# Shaping a minibinder against a VapC family toxin

The target is a type II toxin-antitoxin system VapC family toxin from Rickettsiaceae.

Target sequence: MYLLDSCTISYFMKGEVSVANKIKETSPAVVYTSTITQMEITYGLIRKFNNSHRYFDFFKDFISAITVLAFDENAALEAAEIKKNLEKKGTPIGAYDILIAGVAKSSDLVLVTSNIKEFKKIDDLNIENWRDK

Starting minibinder: MRRRRPVSPEAYRLVFRAFERLERRGFSVEEAVERLAPSPEDAERIRRLVARYPPPFNWWLAIAALAALGDEGLRRAIERILR

The two are predicted to dock like this:
């Protein structure tokens, strides 16, 4: 079961080969993202394009094919514990990344991200990178 | 895309293997849908659905849509392709 972050979805929408190949072999039924990632991608689109750009329809259809998890109470509890542990270790990461990791841990999902260096600071988080590099 | 129950990973994998075999033979995603769909109506519906997008998203949609049908004729068609 996989939770995709914004960079992974963005690479997929742009047709990046290694992400595309991994998507092709993976059922939509085991693919998740979060409302946090939905917000990040939507913001990126509205900044760069007018509202009629085909990436809006593409993203809408992609989201409809998978499961989108809200940042709920269980995710919030996990994110709070992650934040405390990172502060104890003196290794802060971005606030949105903490929330996304909370969603992943609360639902026992593998986080799919190219930002390995940041997320590997979090204990007991399963991470994959679908980029070759 | 119509909201349906999630397709099992096993059902998806069977359709994916058939698509992969057909792709190696030079079939387009549209041609593979025609070969695997249980009826001409299913084939046309799925081809129209996936015509809007480039690969690999159209591939992904086609496999998911076929696997969601859960049709015994689809299973038999897959078995013939994979033999």
């Amino acid at each position: 079961m996989y939770l995709l972050d914004s960079c992974t979805i963005s690479y997929f929408m742009k047709g990046e080969v290694s992400v595309a190949n991994k998507i092709k072999e993976t059922s939509p039924a085991v693919v998740y993202t979060s409302t946090i990632t939905q917000m990040e991608i939507t913001y990126g689109l509205i900044r760069k394009f007018n509202n009629s750009h085909r990436y809006f329809d593409f993203f809408k259809d992609f989201i409809s094919a998978i499961t989108v998890l809200a940042f709920d109470e269980n995710a919030a509890l996990e994110a709070a514990e992650i934040k405390k542990n990172l502060e104890k270790k003196g290794t802060p990461i971005g606030a949105y990344d903490i929330l996304i990791a909370g969603v992943a841990k609360s639902s026992d999902l593998v986080l799919v991200t190219s930002n390995i260096k940041e997320f590997k600071k979090i204990d007991d988080l399963n991470i994959e990178n679908w980029r070759d590099k | 895309m119509r909201r349906r129950r999630p397709v099992s990973p096993e059902a998806y994998r069977l359709v994916f293997r058939a698509f992969e075999r057909l792709e190696r033979r030079g079939f387009s995603v549209e041609e593979a849908v025609e070969r695997l769909a249980p009826s001409p109506e299913d084939a046309e519906r799925i081809r129209r659905l996936v015509a809007r997008y480039p690969p690999p998203f159209n591939w992904w949609l086609a496999i998911a849509a076929l696997a969601a049908l859960g049709d015994e004729g689809l299973r038999r068609a897959i078995e013939r392709i994979l033999r």

All structures and binding effects described here are computed predictions, and none has been measured.

## The binder's first helix

Round 1 makes the mutations P9A and Y12G in the starting binder. P9 grazes the target's S27 and V30, while Y12 hydrogen-bonds to the backbone of the target's K24 and lies against T26, S27 and P28. The variant's predicted affinity is higher, and it becomes the working design. The small replacements only brush the target near A29, but the binder shifts, bringing its F16 onto the target's T26 and S27. This repositioning may offset the missing tyrosine.

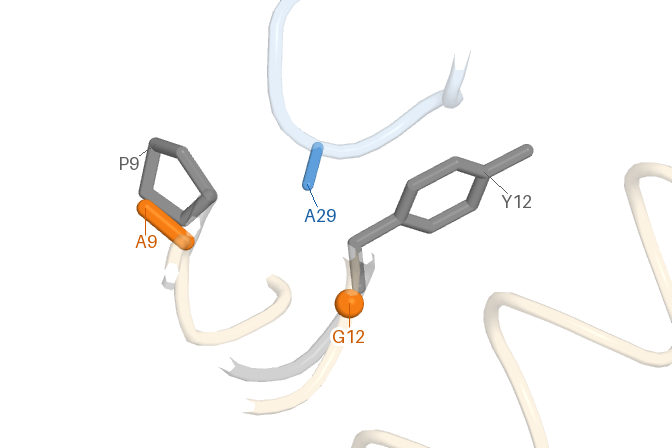
Y12G and P9A near the target's A29, with old side chains in gray, new ones in orange and target residues in blue. Only one of the repeated predictions is pictured each time, with dashes for its possible hydrogen bonds; the text follows the consensus of the predictions, so the two can differ.

Round 2 combines G12Y with P54N. G12 skims the target's S27 and A29, and P54 has no lasting contact. With these mutations, the binder is predicted to grip better, and both are kept. The pose shifts again: Y12 regains its hydrogen bond and covers the target's E25, T26 and S27, N54 grazes the target's D61, and the binder's L61 settles on the target's A65. The restored ring plausibly helps, though N54 may share the credit.

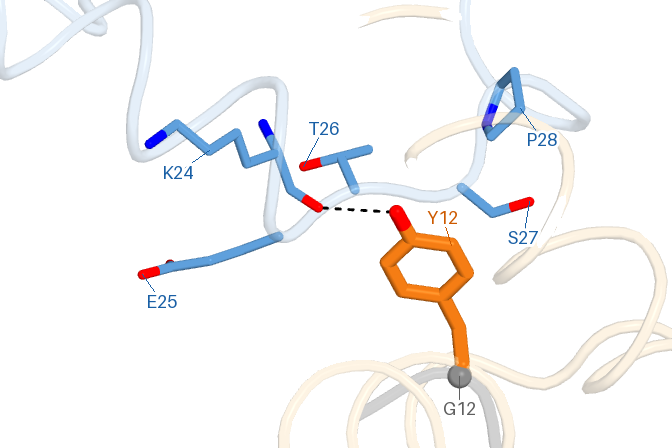
G12Y beside the target's K24, E25, T26, S27 and P28.

## The aromatic contacts and their neighbors

Round 3 tries F16L and F57E. F16 rests on the target's K24 and E25, and F57 sits among the target's F12, F58, D61 and F62. Versus the working design, the variant is predicted to bind far worse. No reliable complex emerges. F57E is the likelier cause, since it would put a negative charge among nonpolar rings and beside an aspartate.

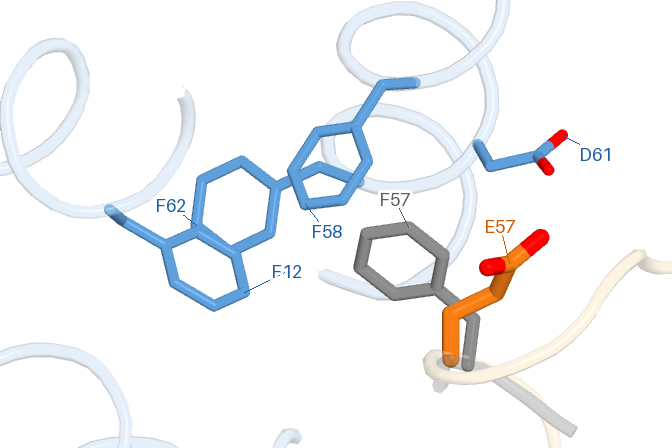
F57E laid onto the earlier pose, with the target's F12, F58, D61 and F62.

Round 4 introduces Y12F and F16H, changing the tyrosine bonded to the target's K24 backbone and the ring lying over K24 and E25. Predicted affinity declines sharply. The binder's F12 still covers the target's E25 to P28 but, lacking a hydroxyl, loses the hydrogen bond. The more polar H16 hardly reaches K24. Either loss could weaken the first helix's hold.

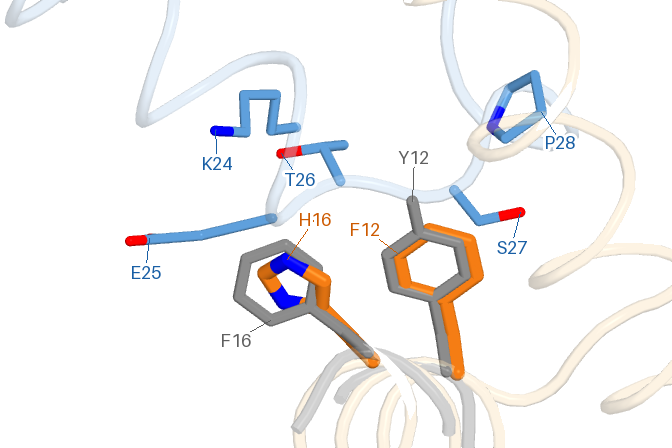
Y12F and F16H along the target's K24 to P28.

Round 5 brings V50I, N54A and L61P. V50 has no steady partner, N54 grazes the target's D61, and L61 leans on the target's A65. The variant's computed affinity is much lower than the working design's, and its placement is uncertain. Proline could distort the binder's fourth helix, which carries F57 and W60, but the other mutations cannot be cleared.

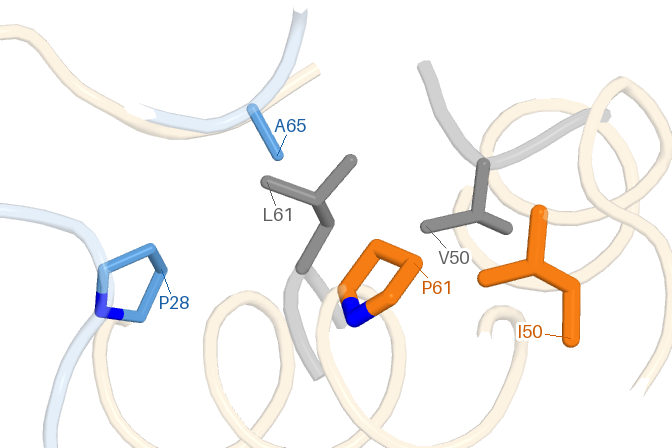
L61P and V50I, with the target's P28 and A65.

Round 6 pairs N54H with F57W, altering the light touch on the target's D61 and the ring that meets its F12, F58 and F62. With this pair, the binder is expected to grip far less well. H54 and W57 keep their predecessors' partners, so the contacts do not explain the drop. The larger indole may fit the site less comfortably.

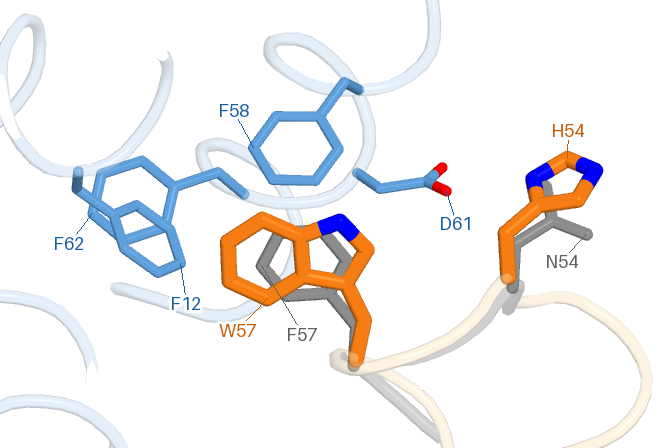
F57W and N54H near the target's F12, F58, D61 and F62.

Round 7 tests V7N and L61M. V7, in a loop, brushes the target's S27, and L61 lies against the target's A65. Versus the working design, predicted binding is far worse, with no dependable pose. Flexible methionine may fill the space less snugly than branched leucine, or the loop may need its nonpolar valine.

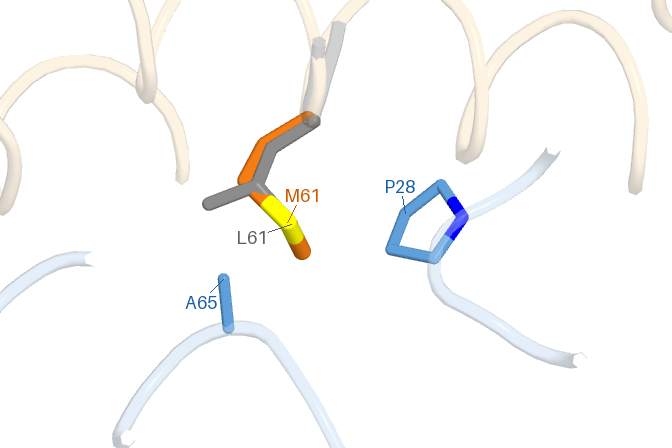
L61M laid onto the earlier pose, beside the target's P28 and A65.

## The rim and the core of the interface

Round 8 makes R3Q, F16L, R52H and A64G. Neither arginine has a steady target contact, F16 covers the target's K24 and E25, and A64 rests on the target's P28. Predicted affinity improves, and all four mutations enter the working design. L16 keeps the same partners, G64 lightly touches the target's S27 and P28, and Q3 and H52 stay clear. The binder's E20 gains a salt bridge to the target's K24, which may contribute, although no single mutation can be credited. Leucine's acceptability here strengthens the suspicion against F57E in round 3.

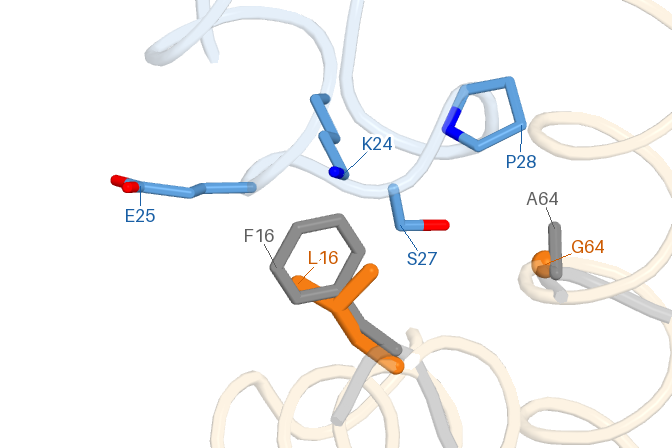
F16L and A64G with the target's K24, E25, S27 and P28.

Round 9 applies Y53N and F57N. Y53 lies on the target's D61 and hydrogen-bonds to S64, while F57 occupies the target's phenylalanine cluster. The variant's modelled affinity is far below the working design's, and no convincing arrangement is found. Small, polar asparagines probably cannot replace the surface that these rings bury.

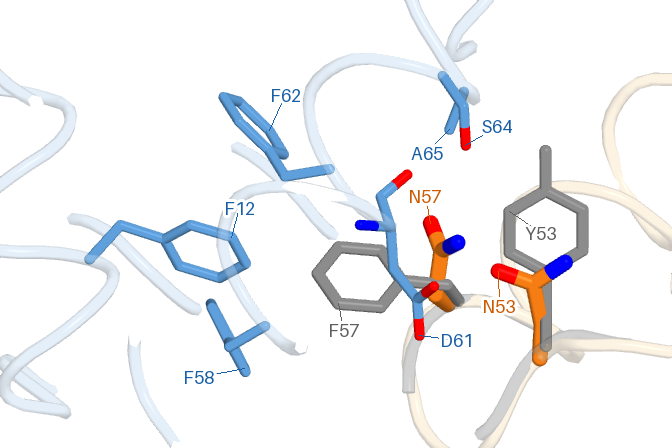
F57N and Y53N laid onto the earlier pose, with the target's F12, F58, D61, F62, S64 and A65.

Round 10 combines R4V, Y12Q, L16Y and W60Q. R4 grazes the target's A29, and Y12 and L16 together cover the target's K24 to S27. W60 hydrogen-bonds to the backbone of the target's I23 and T26 and nestles among I23, S27, P28, V31, F62, A65 and I66. With these mutations, the predicted grip is much weaker, and the pose is unresolved. Glutamine can donate hydrogen bonds but offers little nonpolar surface, making W60Q a strong suspect alongside Y12Q.

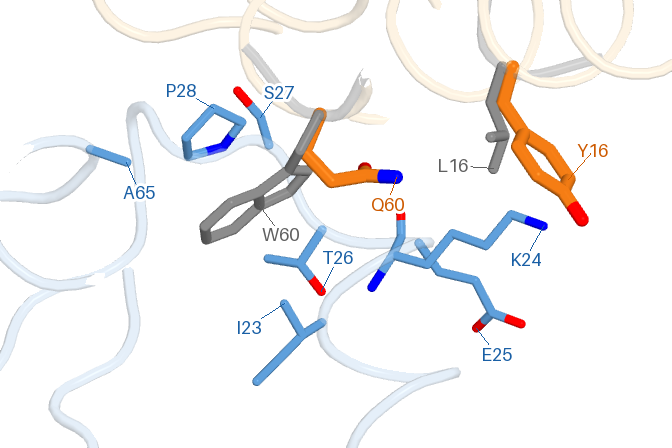
W60Q and L16Y laid onto the earlier pose, with the target's I23 to P28 and A65.

## The loop and the fourth helix

Round 11 introduces A11L, H52N and N58P, at binder positions that have no steady contact with the target. Versus the working design, the variant is predicted to bind better, so all three are carried forward. L11 and P58 remain off the interface, and N52 only grazes the target's D61. Nearby, however, the binder's N54 gains a backbone hydrogen bond to D61, and Y53 settles against the target's S64 and A65, giving up one hydrogen bond to S64. Proline often suits the beginning of a helix, so P58 may help organize the adjoining loop, though its effect is not isolated.

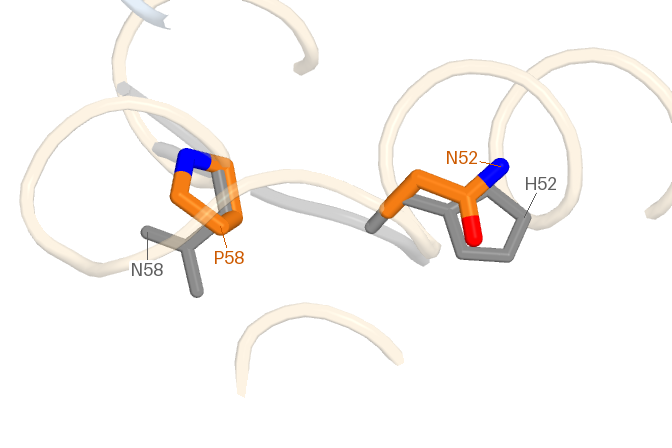
H52N and N58P, with no target residue close enough to be drawn.

Round 12 tries L16F and W60F. L16 lies over the target's K24 and E25, and W60 fills the site lined by the target's I23, P28, V31, F62, A65 and I66. Computed affinity falls steeply, and the binder finds no secure position. Earlier working designs carried F16, so W60F is the likelier cause. Phenylalanine is smaller than tryptophan and lacks the ring NH that can bond to the target's backbone.

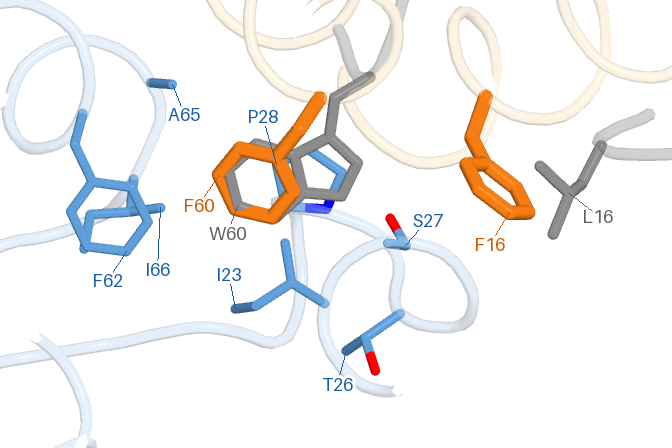
W60F and L16F, with the target's I23, T26, S27, P28, F62, A65 and I66.

Round 13 makes Q3R, L61Y and L82V. Of the old residues, only L61 holds a steady contact, with the target's P28 and A65. The variant's predicted affinity is much lower than the working design's, and no trustworthy pose results. Tyrosine may be too bulky beside these small target residues, although L82V could instead disturb the binder's own fold.

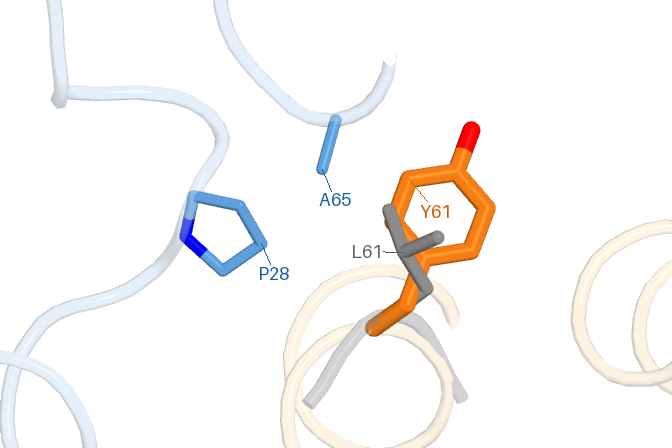
L61Y beside the target's P28 and A65.

Round 14 pairs F57Y with W60L, changing the ring in the target's phenylalanine cluster and the indole bonded to the backbone of its I23 and T26. With both mutations, the binder is expected to grip far worse. Its position cannot be assigned reliably. Leucine supplies neither tryptophan's breadth nor its side-chain hydrogen bonding, and tyrosine may push a hydroxyl into nonpolar surroundings.

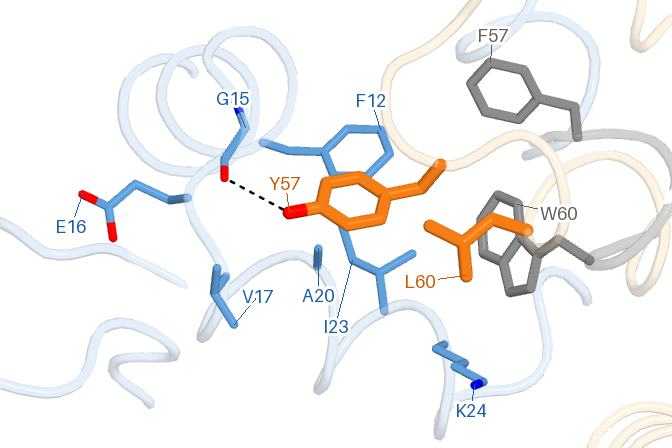
W60L and F57Y, with the target's F12, G15, E16, V17, A20, I23 and K24.

## Around the target's D61

Round 15 tests R13K, N54S and F57W. R13 brushes the target's E25, N54 bonds to the target's D61 through both backbone and side chain, and F57 sits beside that same aspartate. Versus the working design, predicted binding is much worse. K13 changes little, and W57 keeps its neighbors and adds a hydrogen bond to D61. However, S54 loses contact, and Y53 no longer lies against the target's S64 and A65. A loosened loop may be responsible. As in round 6, F57W accompanies a change at position 54, so their effects remain entangled.

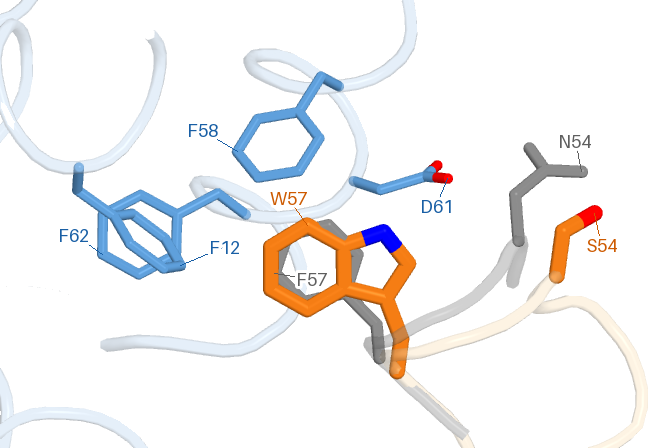
F57W and N54S near the target's F12, F58, D61 and F62.

Round 16 brings E41S, Y53F and N54P. E41 has no steady partner, Y53 covers the target's D61, S64 and A65 and bonds to the S64 backbone, and N54 bonds to D61. Predicted affinity declines greatly. S41 stays clear, while F53 and P54 still touch the target but form no hydrogen bonds with it. The binder's F57 also loses the target's F12, and W60 loses the target's V31. The loop's polar contacts therefore seem to help seat the core.

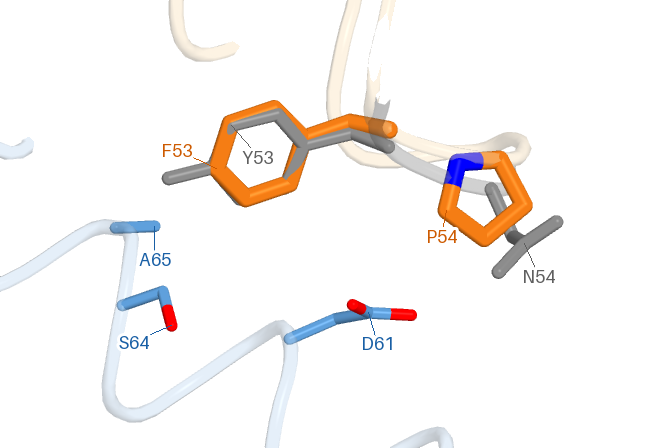
Y53F and N54P beside the target's D61, S64 and A65.

## What the target wants from a binder

The best design is the one from round 11, predicted to bind far better than the start and with a confidently modelled interface. It carries R3Q, P9A, A11L, F16L, R52N, P54N, N58P and A64G.

Final sequence: MRQRRPVSAELYRLVLRAFERLERRGFSVEEAVERLAPSPEDAERIRRLVANYNPPFPWWLAIGALAALGDEGLRRAIERILR

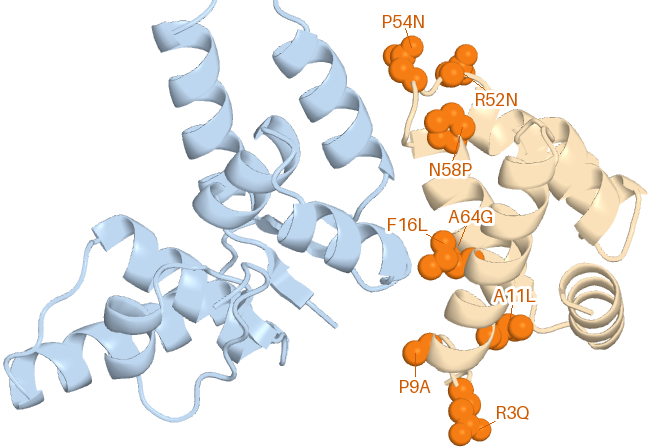
The final complex, with the target in pale blue, the binder in pale orange and side chains that differ from the start as orange spheres.

The predictions favor a nonpolar core on the binder's fourth helix. Position 57 suits phenylalanine against the target's F12, F58 and F62. Position 60 suits tryptophan, which combines broad packing with hydrogen bonding to the backbone of the target's I23 and T26. Position 61 suits leucine over the target's P28 and A65.

On one flank, they favor Y53 and N54, hydrogen-bonded to the target's S64 backbone and D61 respectively. On the other, they favor Y12 bonded to the target's K24 backbone, a nonpolar residue at 16, and E20 paired with K24's charge. Position 12 appears less strict, since glycine serves in a shifted pose.

Every round changes several residues, so the warnings are inferences. The predictions argue against polar or resized side chains at 57 and 60, against proline, methionine or tyrosine at 61, and against stripping the hydrogen-bonding groups from 53 and 54. They leave more freedom at peripheral positions such as 3, 11, 52 and 58, where mutations may help indirectly.